The target is an acyl carrier protein family protein from Sporomusaceae.

Target sequence: MDKFLEVLAEVLDTEAQFTMDTVLKTIEEWDSLSVVSFAAMADIEYGKKLVASDIKKAQTVKDLYNLVAVE

Starting nanobody, numbered sequentially along the chain: QVQLVESGGGSVQAGGSLRLSCVASGDTFSIYITGWFRQAPGKEREGVAALIIANGFTYYADSVKGRFTVSLDNAKNTVYLQMNSLKPEDTALYYCAASRSVSARAFLREKELYWGQGTQVTVSA

Folding the sequences together gives this model.
């Protein structure tokens, strides 16, 4: 089970199931609150300091994963 | 295992100001969101303000934007709510809350929060 997907579901406070290919706009809970919470999670869990503009450019769940998993 | 103690409530006339304080103690490691809710007589409890500690993001209910300010003093484990331009409609029992989740949505949905006992704010016309 992909730990990133579990952490993302917790950030979104959702029971929705998604995969790396899921389009973020299809997730009802993906909004400005989620962007801010994702930025906080990225810092706490992955040590990545992201800005909101970079997170807002993501189109899929995989795009979010690549923001925290890059090298 | 987190204790939250509110103070600063009281009675004021419309147009007045109050500052609420909430001191956290106990196992405060991994508290990521803190903020304030209120419940007026006969109404459901509503989120008033929230602060995400890691990035400083704040949330305010539309009814209080521009009048209320949430802030944090990490050295004192204290969150504040500065309430200006108070209206009779602000009369309520005010609660401090804290969360171990980074999800602001979960916080506003009141999921698994630590709560204080509340402090009364009364605003007379």

Everything said here about structures and binding comes from computational prediction, not measurement.

## Variant 1: S103->N and R109->E

Both positions lie in the binder's CDR3. S103 packs against target V11 and hydrogen-bonds to its backbone, while R109 forms a salt bridge and a backbone hydrogen bond with target D13. The pair of changes is computed to be strongly unfavorable. No reliable bound arrangement emerges. Glutamate probably repels D13, though N103 may share the blame.

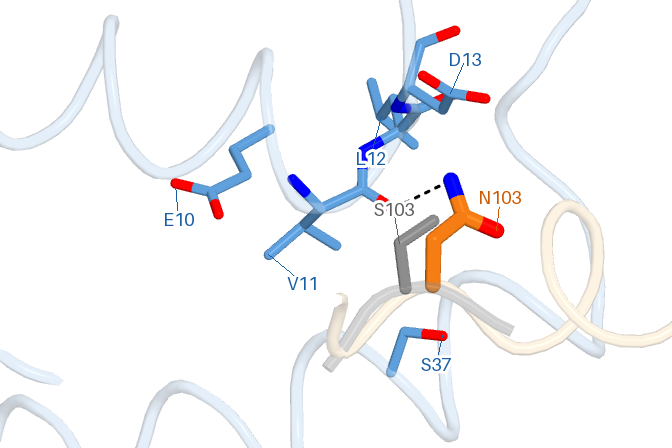
S103->N near target V11 and S37, with the old side chain gray, the new one orange and target residues blue. Only one of the repeated predictions is pictured each time, with dashes for its possible hydrogen bonds; the description keeps to bonds found in a majority of the models.

## Variant 2: R109->W

Here only the binder's R109, partner of target D13, is replaced. The computed effect is unfavorable. Tryptophan finds no lasting contact, and binder R105 loses its hydrogen bond to target S34. Like glutamate, it lacks the positive charge that D13 appears to need.

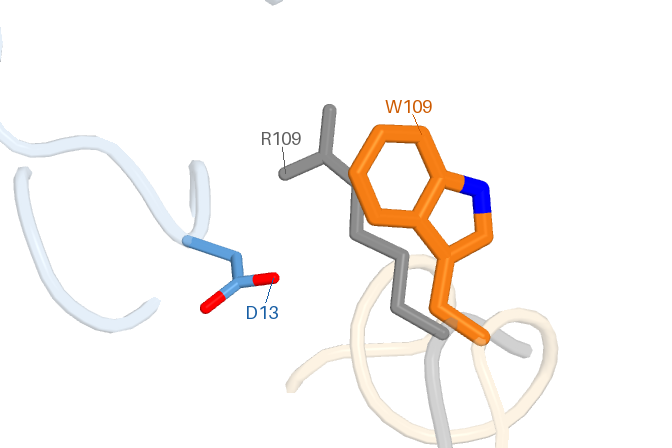
R109->W beside target D13.

## Variant 3: I52->L and S103->R

I52, in CDR2, rests on target V36, and S103 bonds to the target's V11 backbone. This variant is computed to be unfavorable. L52 still meets V36, R103 lies against target E10 and V11, and binder A104 gains contact with target L33. The serine's hydrogen bond is gone, a plausible cost, although the changes cannot be separated.

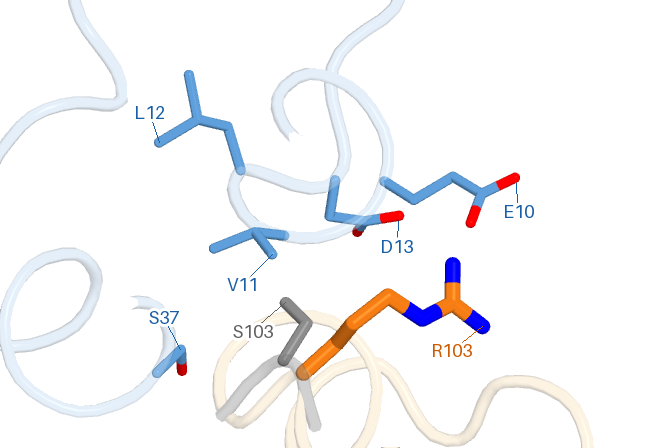
S103->R near target E10 and V11.

## Variant 4: F57->Y and K111->R

F57 in CDR2 touches target L33 and V36, while K111 in CDR3 packs against target D13 and forms a salt bridge with it. Together the changes are computed to be favorable, and both are carried forward. Y57 keeps V36 but not L33, and R111 repeats the lysine's interactions. These contacts do not explain the gain.

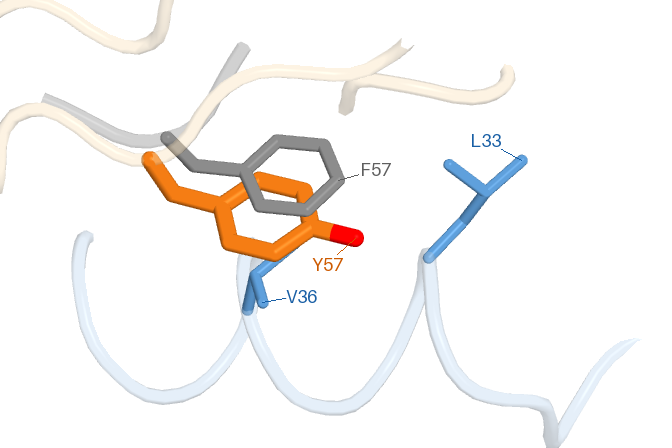
F57->Y with target L33 and V36.

## Variant 5: R111->M

The binder's newly added R111 pairs with target D13. Against the best design so far, methionine is computed to be strongly unfavorable. It only grazes D13. Because methionine is also long and flexible, the missing charge is the likely cause.

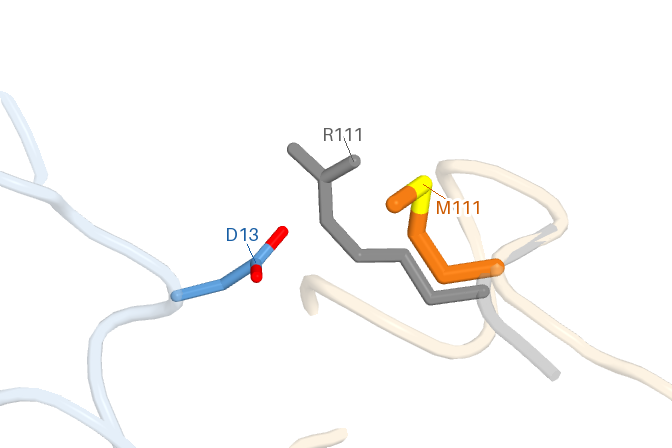
R111->M beside target D13.

## Variant 6: Y32->R

Y32 in CDR1 leans on I44, in a target helix. Arginine is computed to be favorable and is kept. It also packs on I44, while binder L108 loses contact with target L33. No salt bridge appears, so any benefit from bringing positive charge to this acidic target is conjecture.

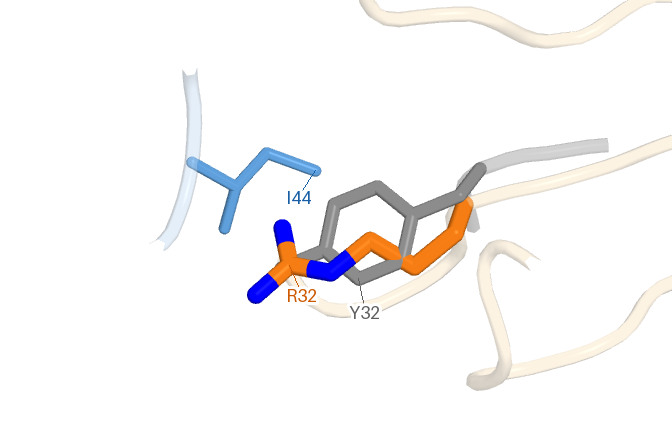
Y32->R against target I44.

## Variant 7: Y57->Q and V102->M

Y57 covers target V36. V102, in CDR3, packs on target A40 and M41 and hydrogen-bonds through its backbone to target S37. The combination is computed to be strongly unfavorable. Q57 still touches V36, but binder N55 loses its bond to that residue's backbone. M102 retains S37 and M41 and trades A40 for I44. Either losing the ring or lengthening residue 102 could disturb the fit.

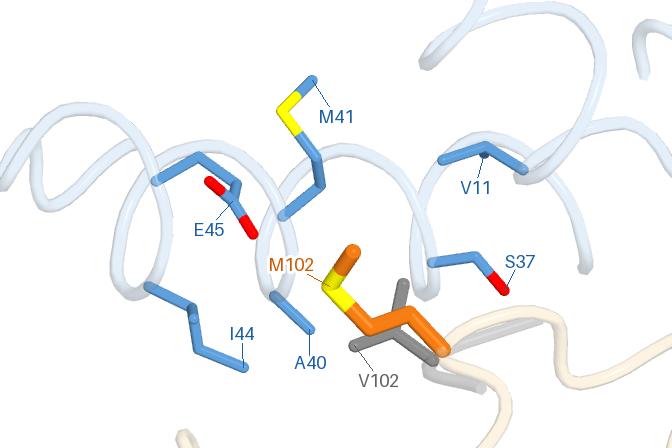
V102->M among target S37, A40, M41 and I44.

## Variant 8: R32->M and Y57->E

The binder's R32 and Y57 rest on target I44 and V36, respectively. Replacing both is computed to be highly unfavorable. M32 scarcely reaches I44, and although E57 stays on V36, binder N55 again loses its hydrogen bond. Swapping a positive charge for a negative one probably suits this acidic target poorly, as may putting a carboxylate against valine.

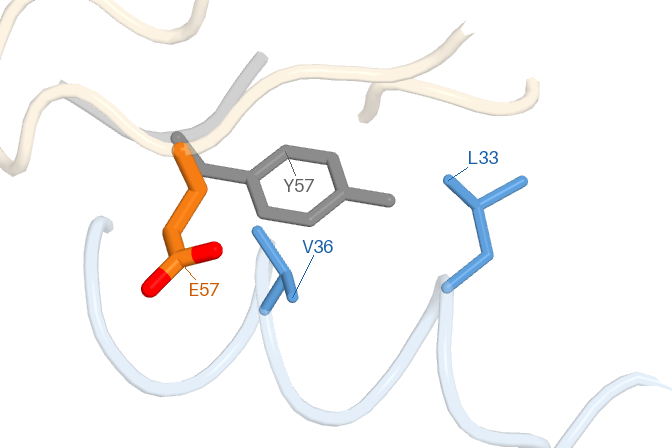
Y57->E near target L33 and V36.

## Variant 9: A106->R

A106 in CDR3 sits against target D13. The change is computed to be neutral and is not kept. R106 gains a salt bridge to D13, but binder R111 stops packing there. The arginines may simply compete for an aspartate that is already well served.

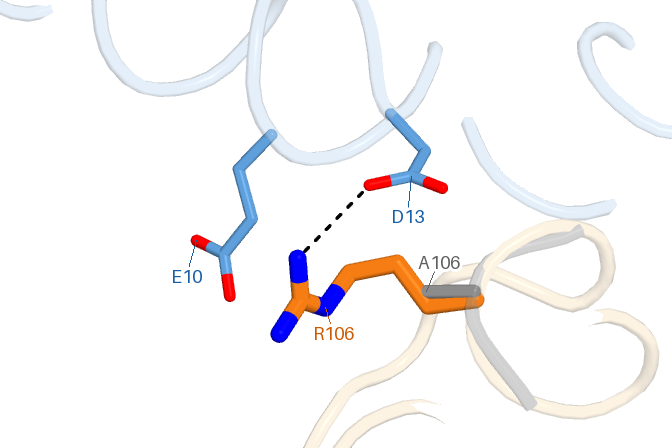
A106->R near target E10 and D13.

## Variant 10: N55->L and E112->A

N55 in CDR2 hydrogen-bonds to the backbone of target V36, whereas binder E112 has no stable target contact. The computed result is essentially unchanged, so neither change is retained. L55 packs on target V36, A39 and A40, and A112 makes no lasting contact. The added nonpolar packing may just offset the lost bond.

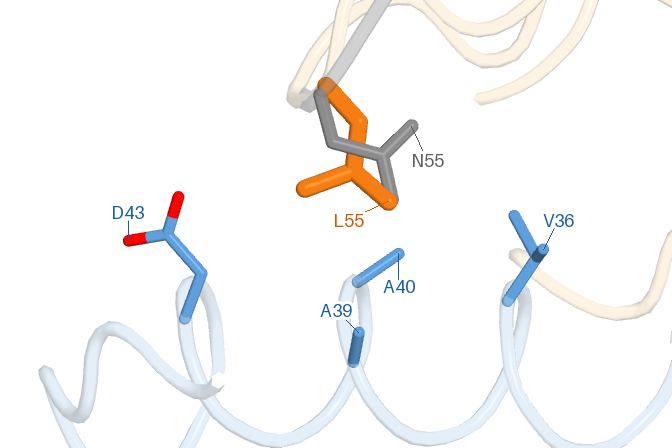
N55->L along target V36, A39 and A40.

## Variant 11: V102->M and A104->T

Both CDR3 residues bond through their backbones to target S37, and V102 also contacts target A40 and M41. This pairing is computed to be strongly unfavorable. Yet M102 keeps those contacts and adds target I44, while T104 touches target L33 and adds a side-chain bond to S37. The contacts do not account for the loss, though larger side chains may crowd the loop against the helix.

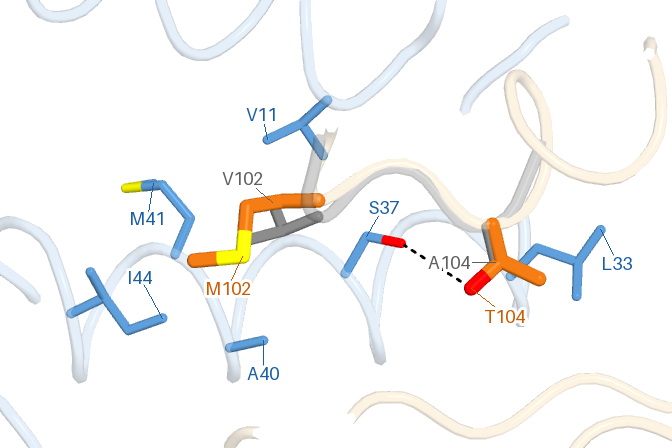
V102->M and A104->T near target L33, S37, A40, M41 and I44.

## Variant 12: A54->V and N55->L

In CDR2, A54 touches target I44 and N55 bonds to the target's V36 backbone. The two changes are computed to be favorable, and they join the best design so far. V54 spans target A40, D43 and I44, with L55 alongside on V36, A39 and A40, covering a largely nonpolar helix face. Since leucine brought no gain in variant 10, the benefit likely comes from valine or from the two together.

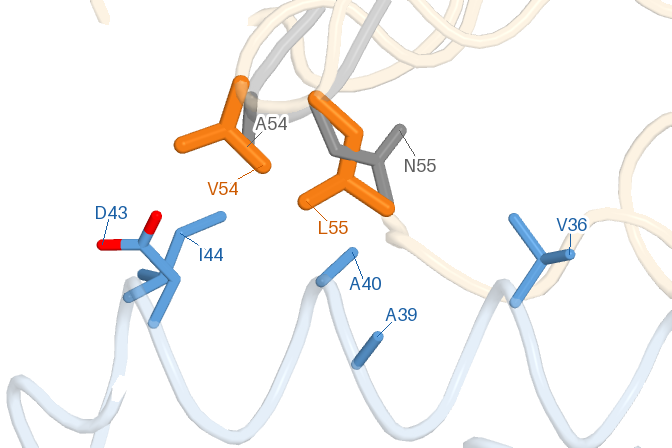
A54->V and N55->L over target V36, A39, A40, D43 and I44.

## Variant 13: L55->W

The binder's L55 lies across target V36, A39 and A40. Tryptophan is computed to be strongly unfavorable. It keeps V36 and A39 but leaves A40 for target A52. The ring is probably too large for a spot that accommodates asparagine or leucine.

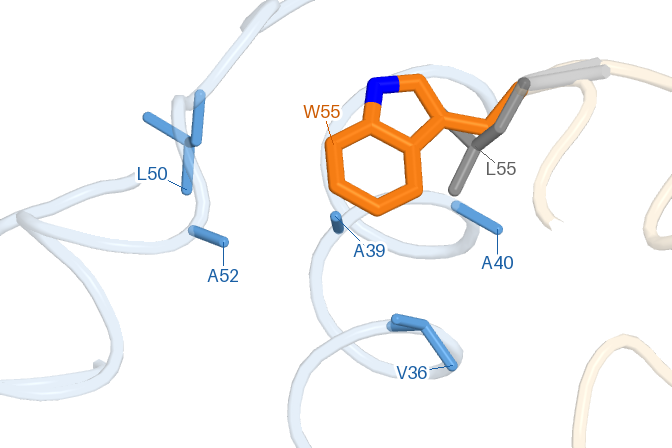
L55->W near target V36, A39, A40 and A52.

## Variant 14: R111->K

This restores the starting lysine where binder R111 pairs with target D13. The reversal is computed to make little difference, and arginine stays. Lysine preserves both packing and salt bridge, suggesting that either positive side chain serves. It also hints that F57->Y supplied the gain in variant 4.

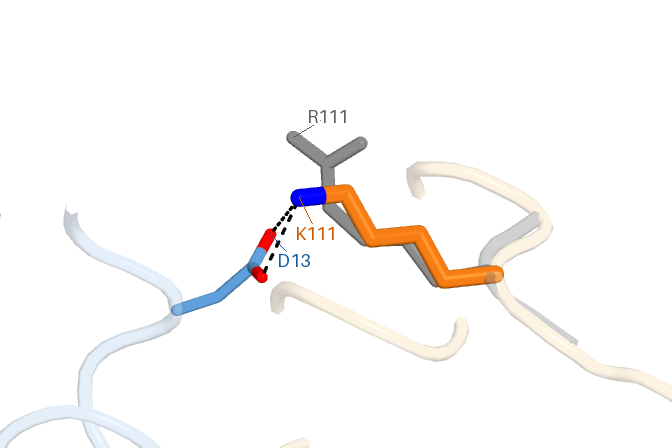
R111->K beside target D13.

## Variant 15: Y57->V and L108->V

Y57 packs on target V36, and L108 in CDR3 only brushes target L33. Shortening both is computed to be unfavorable. V57 still reaches V36, while V108 has no persistent contact. An aromatic ring may cover V36 better, though every removal of it has come with another change.

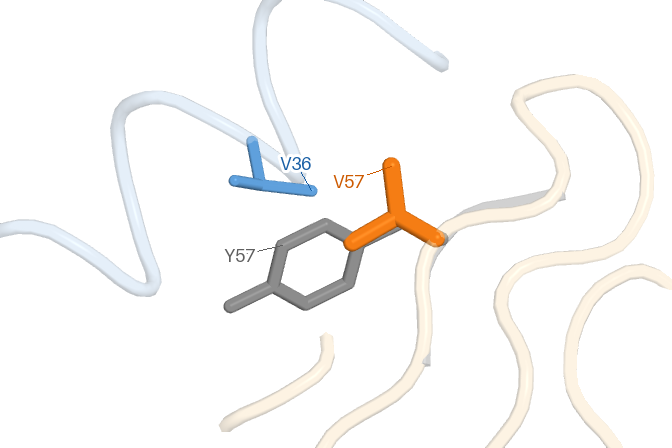
Y57->V against target V36.

## Variant 16: S103->G and A104->D

Binder S103 packs on and bonds to target V11, while A104 touches target L33 and bonds through its backbone to S37. The computed outcome is strongly unfavorable. G103 loses the bond and barely meets V11 and S37. D104 keeps the alanine's contacts and adds a side-chain bond to S37, and binder R105 and L108 gain contact with L33. These additions probably cannot repay a looser loop and a negative charge near an acidic surface.

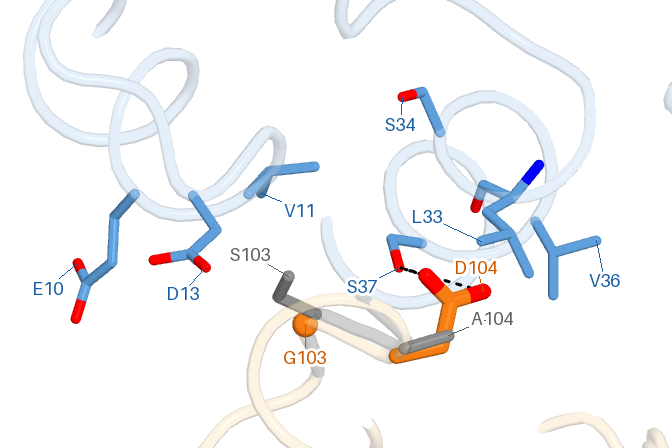
S103->G and A104->D near target V11, L33 and S37.

## Variant 17: V54->I and Y59->W

In CDR2, V54 contacts target A40, D43 and I44, and Y59 skims target L33. The changes are computed to be about neutral and are not adopted. I54 meets the same residues as valine, and W59 remains marginal, so the extra bulk seems to find nothing new.

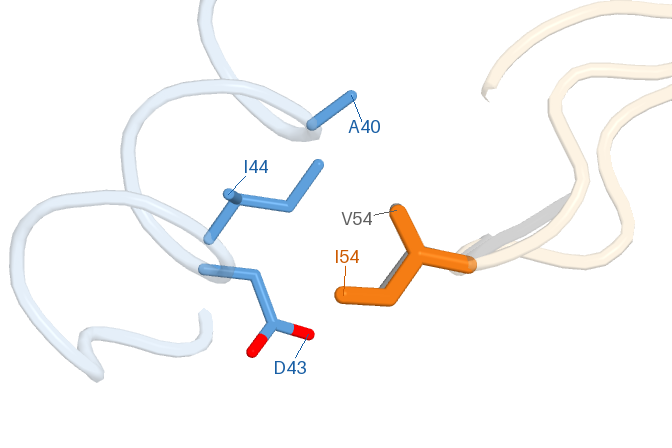
V54->I over target A40, D43 and I44.

## The resulting design

The best design overall is variant 12, carrying Y32->R, A54->V, N55->L, F57->Y and K111->R. It is computed to be far more favorable than the start, with a confidently predicted interface.

Final sequence: QVQLVESGGGSVQAGGSLRLSCVASGDTFSIRITGWFRQAPGKEREGVAALIIVLGYTYYADSVKGRFTVSLDNAKNTVYLQMNSLKPEDTALYYCAASRSVSARAFLRERELYWGQGTQVTVSA

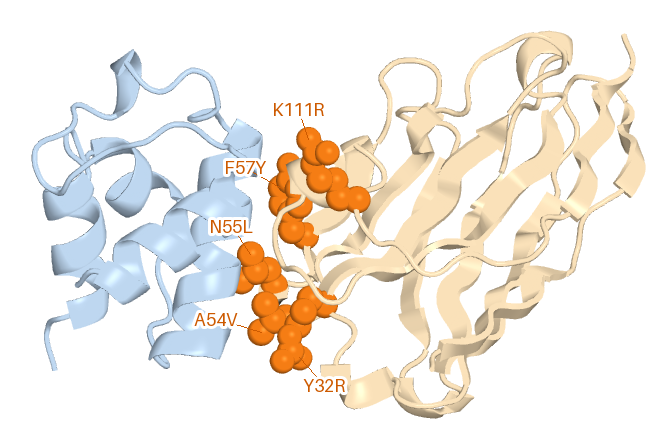
The final complex, with the target pale blue, the binder pale orange and side chains that differ from the start as orange spheres.

## What this target wants

At the target's acidic loops, the predictions favor positive charge from CDR3. Target D13 is best met by R109 and by arginine or lysine at 111, while another arginine at 106 adds nothing. Binder R105, never varied, forms a salt bridge with target D31 and hydrogen-bonds to L12, E29 and S34.

In the middle of CDR3, the predictions favor compact residues: V102 and A104, whose backbones bond to target S37, and S103, which bonds to the V11 backbone. These preferences rest on paired changes only.

Along the target helix from V36 to I44, they favor moderately sized nonpolar side chains in CDR2, namely I52, valine or isoleucine at 54, and L55, together with aromatic Y57. Arginine is preferred to tyrosine at binder position 32.

The predictions argue against removing the charge at 109 or 111, placing tryptophan at 55 and, less certainly, enlarging 102 or 104 or adding acidic residues at the interface. Extra contacts alone do not reliably improve predicted binding.